The site on this target, a DNA-binding PadR family transcriptional regulator from Streptosporangiales, poses a problem of mixed chemistry. Its largely helical surface interleaves leucines, valines and alanines with acidic and basic side chains, so a binder must cover nonpolar patches without stranding the charges between them. No binding measurements enter this account; every structure and every effect is a prediction.

Target sequence: MTDQMLSVLSVLLVCAGSEKGRYGQAIAAATALRTGTVYPILIRFERAGWVTSRWEERDDPSESRDSGALRKYYKLTPEGRERARDALTRREEELAKAVSSLRLVLPPGSVLGQ

Starting nanobody: EVQLVESGGGLVQAGGSLRLFCAASGFTLFAIVMAWLRQAPGKRREWVALILYLGSTVYADSVKDRFTISRDNAKNTVSLQMNSLKPEDTAIYFCARLRGYQIALWGQGTQVTVSS

Here is the predicted structure of the unmutated complex.
């Protein structure tokens, strides 16, 4: 599982307390990933049964952006929540081990090249 | 628009305490790995503390039990509480975002000076 996929899962898992879920642009903003990266990941998770999506419903259909597109919200399924927690826990264990064995001081410019 | 800004540095006597803050704009801190690093004059930059995806924390041995990293989701900030400060803690402290095992973004840093 890629770092980008884990970032999307972590946003969905941490925000699971929100009944609404998150729409794709909000996930992209939260992760600092482009929408062109986020949407293929969400589609892959939906096909795997880890994520469900639903269209936004308006309480007052006469209110706001009649021409505006409704947002598609994404949330973890019960299986997806378990899979996300397992994957993130495993990555956290890997990171903790790597940091405790690494005393590297990264050069100031090593991050700027990404 | 994506940036990290450190604050809270200053001059403090040995044995004292100081709290650093890191504010993020353009992204959300609560779902990522964040770190504090420091660089003393004439020395290499070193890891100080991490806060992980689910809130677990990791500390360098030199600061363990004296420093505490925490995250405030409401303010979109990460902080570093530094207690029992020593002159060897004198450094510029940087807040950083990790992606995998690499620093993806860091701030300008904030100076901490511990006098004896």
């Amino acid at each position: 599982m890629t770092d980008q996929m884990l970032s999307v899962l972590s946003v969905l898992l941490v925000c699971a307390g929100s009944e609404k879920g998150r729409y794709g642009q909000a996930i992209a903003a939260a992760t600092a990933l482009r929408t062109g990266t986020v949407y293929p990941i969400l589609i892959r998770f939906e096909r795997a049964g880890w994520v469900t999506s639903r269209w936004e419903e308006r309480d007052d259909p006469s209110e706001s952006r009649d021409s505006g597109a409704l947002r598609k919200y994404y949330k973890l399924t019960p299986e997806g929540r378990e899979r996300a927690r397992d994957a993130l826990t495993r990555r956290e264990e890997e990171l903790a081990k790597a940091v405790s064995s690494l005393r590297l001081v990264l050069p100031p410019g090593s991050v700027l090249g990404q | 628009e994506v940036q990290l800004v450190e604050s809270g540095g200053g001059l403090v006597q040995a044995g004292g305490s100081l709290r650093l803050f890191c504010a993020a704009s353009g992204f959300t801190l609560f779902a990522i790995v964040m770190a504090w690093l420091r660089q003393a004059p004439g020395k290499r930059r070193e890891w100080v503390a991490l806060i992980l995806y689910l809130g677990s924390t990791v500390y360098a041995d030199s600061v363990k039990d004296r420093f505490t990293i925490s995250r405030d989701n409401a303010k979109n900030t990460v902080s570093l509480q530094m207690n029992s400060l020593k002159p060897e803690d004198t450094a510029i402290y940087f807040c950083a975002r990790l992606r995998g095992y690499q620093i993806a973004l860091w701030g300008q840093g904030t100076q901490v000076t511990v006098s004896s």

Residues are numbered sequentially along each chain, without an antibody numbering scheme. All mutations are in the nanobody, and each mutant is compared with the parent sequence, the best design up to that point.

F27V+L52P+G55L is predicted to be deleterious. In CDR2, P52 keeps the leucine's contact with target E92, and L55 reaches target T89, E92 and E93. However, nanobody Y53 leaves target R91 for V14, and nanobody L50 loses target V99, so the added contacts may come at the cost of a rearranged loop. V27 in CDR1 only grazes the target.

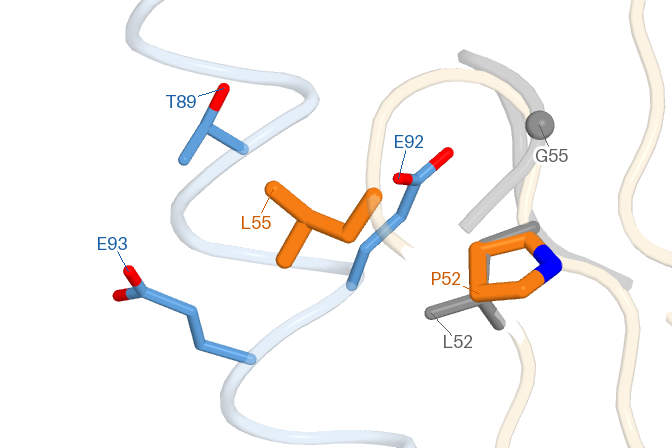
G55L and L52P near target T89, E92 and E93, with the old binder overlaid on the new pose; old side chains are gray, new ones orange and target residues blue. The close-ups each come from a single predicted structure, whose polar contacts are dashed; the description keeps to bonds found in a majority of the models.

T28E+I32A+Y101F scores above the starting sequence and becomes the parent. In CDR3, Y101 lies against target L95 and A98, whereas F101 meets E94 and L95 and forms a backbone hydrogen bond with target V105. Losing the hydroxyl may suit this partly aliphatic surface, although no mutation is tested alone. E28 preserves the backbone bond to target A30, and position 32 makes no lasting contact before or after.

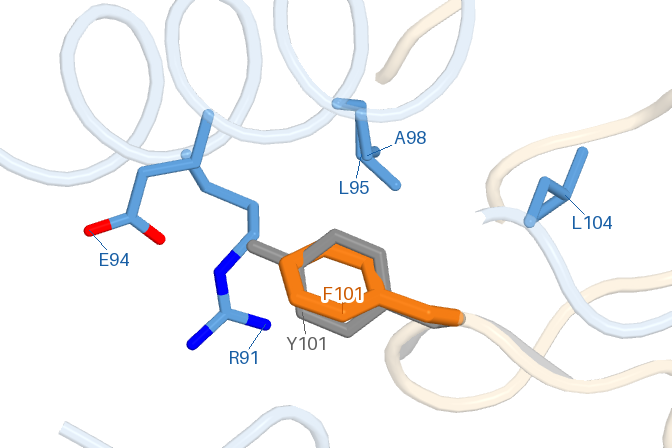
Y101F with target R91, E94, L95, A98 and L104.

F30W+G55R+S56G scores below the parent sequence. W30 in CDR1 still covers target V11 and V14 but lacks the phenylalanine's backbone bond to S10. R55 finds no stable partner despite the nearby target E92, and G56 gives up the serine's hydrogen bond to that glutamate. These polar losses plausibly contribute.

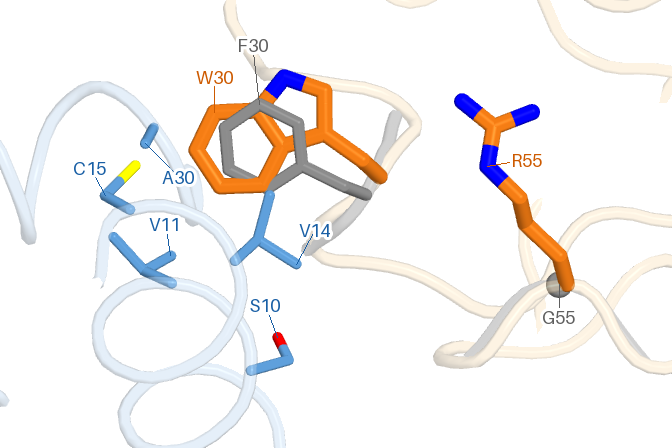
F30W and G55R with target S10, V11, V14, C15 and A30.

L52R+Y53G+R99I is predicted to be strongly deleterious. The complex cannot be modelled reliably, so only the old contacts are informative: L52 rests against target E92 and L95, Y53 covers target L6, S10 and L88, and R99 skims target D3. Removing the ring and placing a long, charged side chain next door may undermine the CDR2 contact surface.

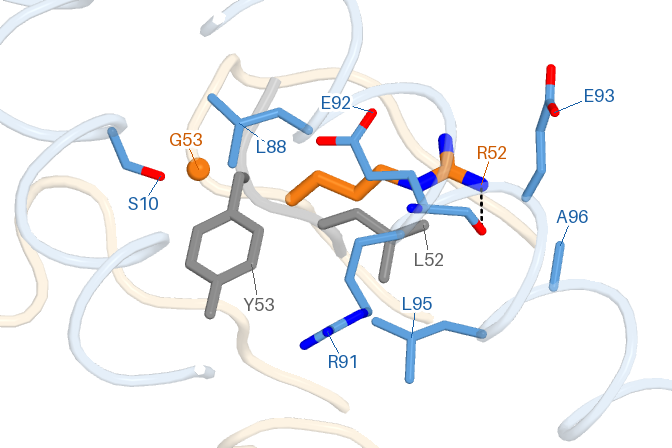
Y53G and L52R with target S10, L88, R91, E92 and L95.

G55Y+G100H also falls far below the parent. Y55 makes no persistent contact, and H100 in CDR3 leans against target D3 without the glycine's backbone hydrogen bond. Nanobody L52 also loses target L95. Position 55 has now taken leucine, arginine and tyrosine in lower-scoring mutants, suggesting that the CDR2 turn prefers the backbone freedom of glycine.

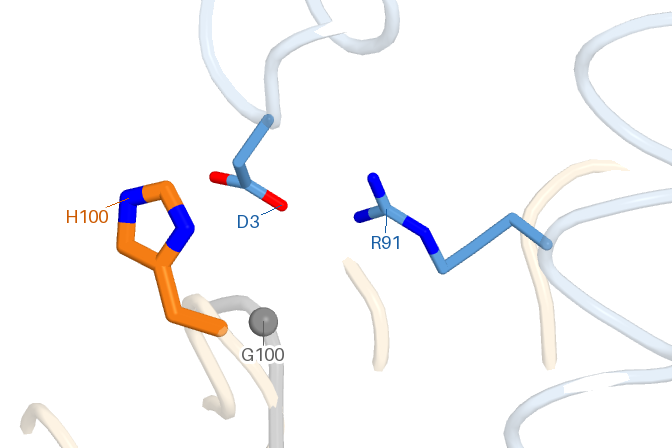
G100H with target D3 and R91.

L52G+R99S is predicted to be beneficial and is carried forward. G52 gives up the leucine's packing against target E92 and L95, while S99 remains as peripheral to target D3 as the arginine. Nanobody L54 gains target T89. Less bulk at 52 may let CDR2 settle against the helix, but the contacts explain little and the two mutations are not separated.

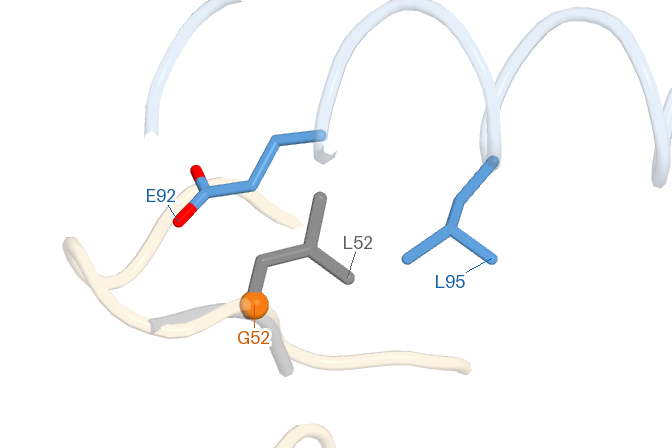
L52G with target E92 and L95.

L29V+V58N+G100N scores above the parent sequence and replaces it. N100 keeps the glycine's backbone bond to target D3, and its amide adds hydrogen bonding to the D3 backbone and to target Q4. Nanobody Y53 also gains a bond to the D3 backbone. This polar network is a plausible source of the gain, since N58 touches the same target A96 and V99 as the valine and position 29 stays out of the interface.

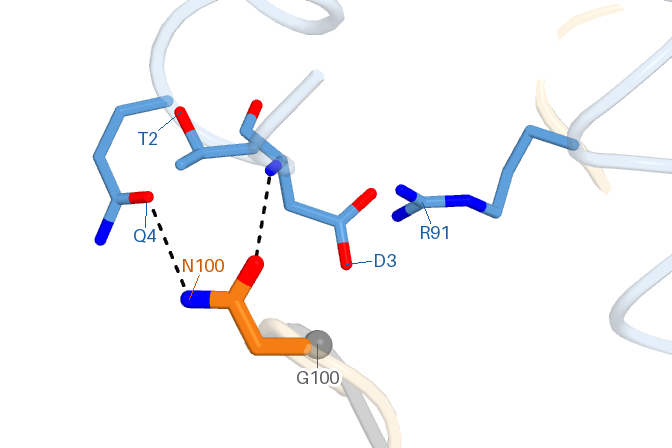
G100N with target T2, D3, Q4 and R91.

The predicted effect of L54Y+N58I+L105I is deleterious. Y54 trades the leucine's packing against target L88, T89 and E92 for L13 and R85, and neighbouring S56 loses its backbone bond to E92. Nanobody N100 also lets go of target Q4. I58 adds target L95, apparently without compensating, and position 105 remains uninvolved.

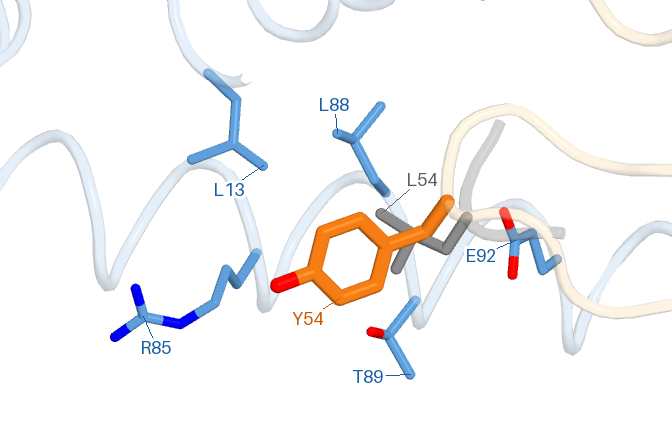
L54Y with target L13, R85, L88, T89 and E92.

L54W+I103L scores below the parent. W54 retains target L88 and E92 and extends to L13 and R85, but loses T89, while nanobody L50 loses target L95. L103 in CDR3 sits more firmly against target L106 than the isoleucine does. A wider reach at 54 thus seems no substitute for the fit of leucine.

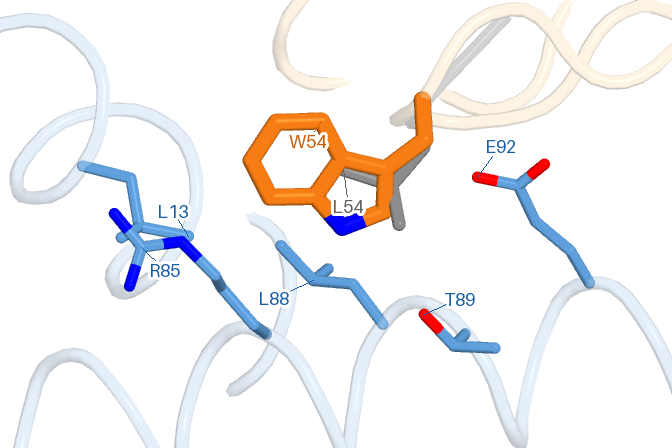
L54W with target L13, R85, L88, T89 and E92.

L50F+L98R+F101K is predicted to be deleterious. F50 keeps the leucine's contacts with target L95 and V99. R98 leaves target L104 and forms a salt bridge with D3, but also approaches the like-charged target R91. K101 abandons the ring's packing across target R91, E94, L95 and A98 for a backbone bond to D3, and nanobody Y53 loses its bonds to that aspartate. The new ion pair probably cannot repay these losses.

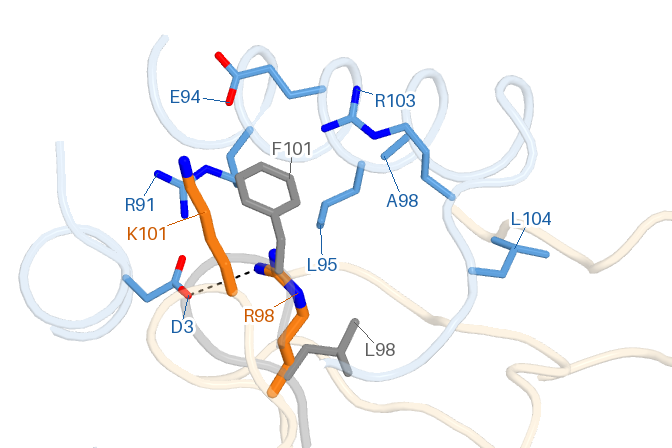
F101K and L98R with target D3, R91, E94, L95, A98 and L104.

L50V+S99T+I103L is predicted to be neutral, and the parent stays. V50 holds target L95 but no longer reaches V99, T99 brushes target D3 and Q4 just as the serine does, and L103 moves toward target P107. These positions appear to tolerate conservative changes. That tolerance for I103L also points to L54W as the likelier liability in their shared mutant.

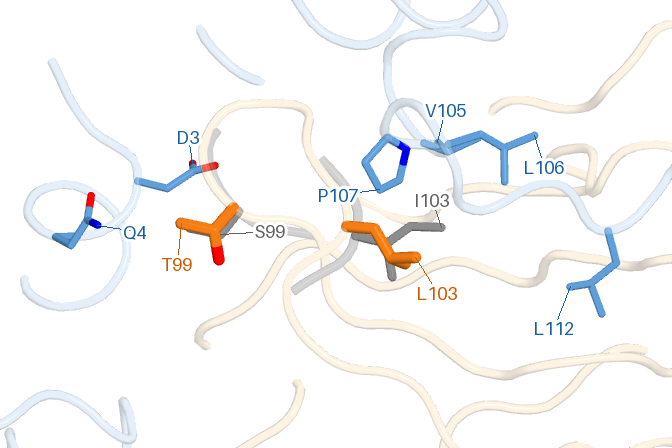
I103L and S99T with target D3, Q4, L106 and P107.

G52D+L54F+N100S scores far below the parent sequence. D52 places a carboxylate beside target E92, and the backbone bonds from nanobody Y53 and S56 to that residue disappear, consistent with charge repulsion. F54, like the other aromatics, turns toward target L13 and R85, and it loses T89 and E92. S100 keeps only the backbone bond to target D3.

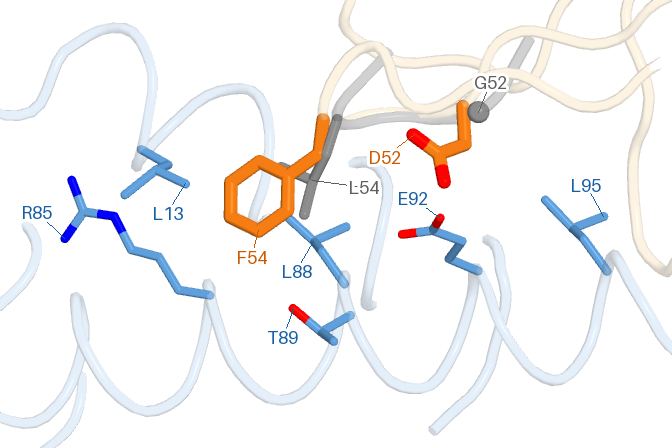
L54F and G52D with target L13, R85, L88, T89 and E92.

L50P+G52N+L54M is deleterious by prediction. N52 hydrogen-bonds to the backbone of target L88 and contacts E92, yet nanobody Y53, M54 and S56 all lack their former backbone bonds to E92. M54 retains only target L88, and P50 loses target V99. Even an uncharged side chain at 52 may crowd the loop, though either accompanying mutation could also distort it.

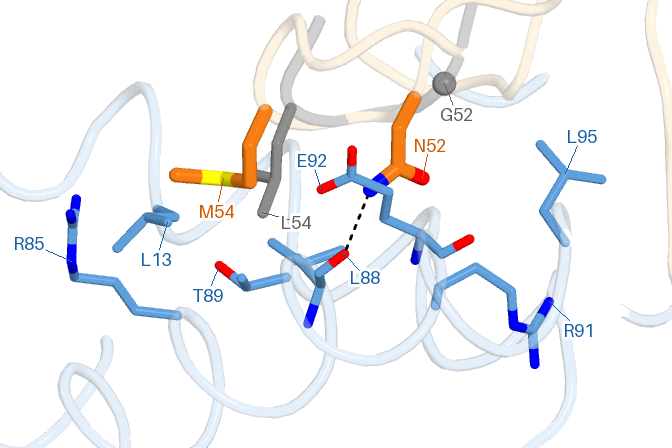
L54M and G52N with target L88, T89, E92 and L95.

Y53N+N58G scores below the parent. The nanobody sits differently on the target, and N53 bonds to target S10 and keeps L88 and E92 but loses the tyrosine's reach to D3, L6 and R91. G58 withdraws from target A96, and nanobody N100 loses its bond to Q4. Asparagine appears too short to span the helices as tyrosine does.

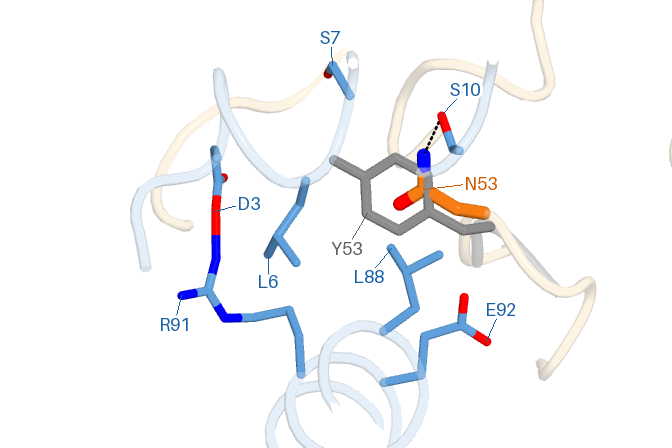
Y53N with target D3, L6, S10, L88, R91 and E92.

F27L+F30G+S99V is predicted to be deleterious. G30 gains a backbone bond to target S10 but uncovers V11 and V14, a nonpolar patch well suited to the phenyl ring, and this is the likeliest cost. L27 adds target T31 to A32, nanobody E28 gains a salt bridge with target R22, and V99 in the nanobody remains marginal.

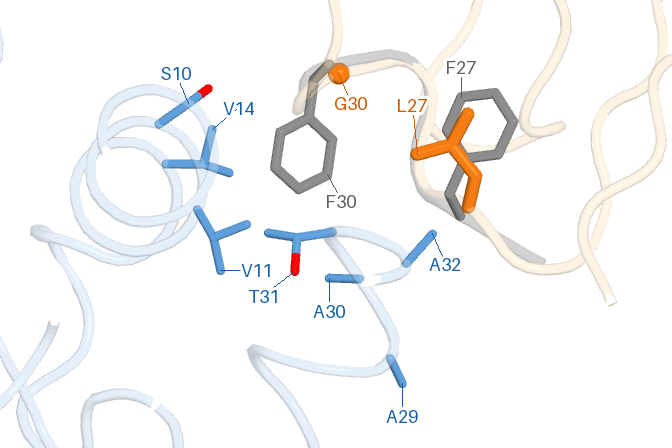
F27L and F30G with target S10, V11, V14, T31 and A32.

For F27P+Y53S+F101T, the predicted effect is strongly deleterious. S53 hydrogen-bonds to target E92 but loses D3, L6, L88 and R91, T101 keeps only target L95, and P27 releases target A32. The binding orientation changes, and the CDR1 backbone bonds from E28 to target A30 and from A31 to target S7 break. Removing three aromatic rings probably leaves too little packing to hold the nanobody in place.

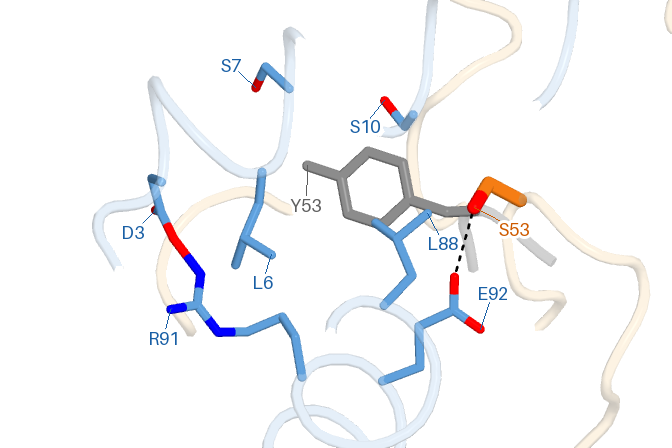
Y53S with target D3, L6, L88, R91 and E92.

V33I+A104I scores about level with the parent sequence and is not retained. I33 in CDR1 adds target R91 to the valine's contact with L95, while I104 loses the alanine's faint contact with target L112. The extra bulk seems to be accommodated without predicted benefit.

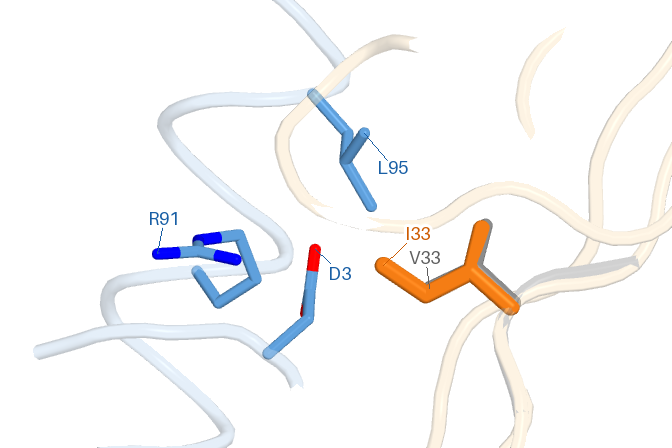
V33I with target D3, R91 and L95.

F30Y+N100D+I103V is likewise predicted to be neutral, leaving the parent unchanged. Y30 covers target V11 and V14 as the phenylalanine does, and V103 stays at the periphery. D100 keeps the hydrogen bonding to target D3, loses Q4 and forms a salt bridge with target R91. That attraction may be offset by its closeness to the negative charge of D3.

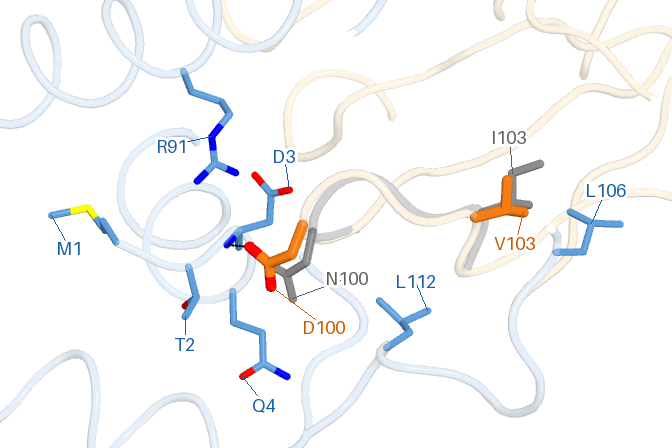
N100D and I103V with target T2, D3, Q4, R91 and L106.

V33I+Y53K+R97K scores far below the parent. K53 forms a salt bridge with target D3 and still meets L6 and L88, but loses R91, and nanobody S56 loses its backbone bond to target E92. The shorter K97 in CDR3 fails to keep the arginine's hydrogen bond to the backbone of target T31. I33 still contacts target L95 and is tolerated in an earlier mutant, so the lysines are the likelier cause.

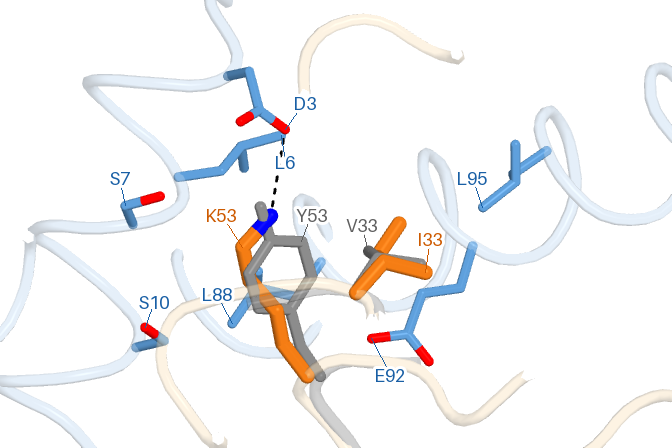
Y53K and V33I with target D3, L6, S7, S10, L88 and L95.

The best design overall carries T28E+L29V+I32A+L52G+V58N+R99S+G100N+Y101F. It scores far above the starting sequence, and its interface is predicted with confidence.

Final nanobody: EVQLVESGGGLVQAGGSLRLFCAASGFEVFAAVMAWLRQAPGKRREWVALIGYLGSTNYADSVKDRFTISRDNAKNTVSLQMNSLKPEDTAIYFCARLSNFQIALWGQGTQVTVSS

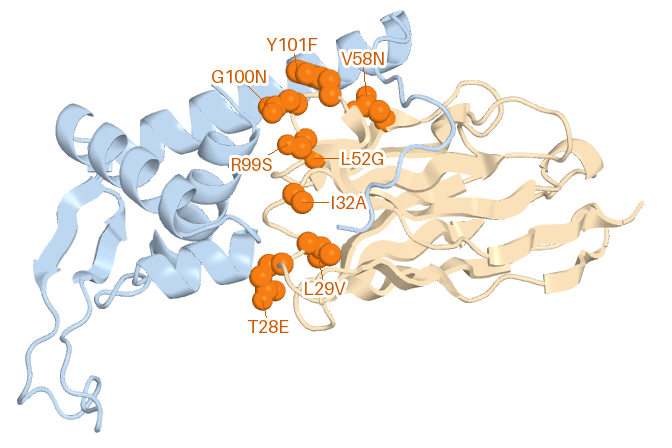
The final complex, with the target pale blue, the nanobody pale orange and side chains that differ from the start as orange spheres.

For this target, the predictions favor a CDR2 that fits closely around target E92: glycine at nanobody positions 52 and 55, tyrosine at 53 spanning target D3, L6, L88 and R91, leucine at 54 against target L88 and T89, and serine at 56 bonding to E92. In CDR3, they favor arginine at 97 for the target T31 backbone, leucine at 98 against target L104, asparagine or aspartate at 100 beside target D3, and phenylalanine at 101 across target R91, E94, L95 and A98. Phenylalanine or tyrosine at nanobody position 30 covers target V11 and V14, and a leucine or valine at 50 meets target L95.

Because the mutations are tested in groups, these preferences are inferences. The predictions disfavor an acid beside target E92, large side chains at nanobody position 55, aromatics at 54, and removal of the rings at 30, 53 or 101. New salt bridges to target D3 bring no predicted gain when they displace existing packing and hydrogen bonds.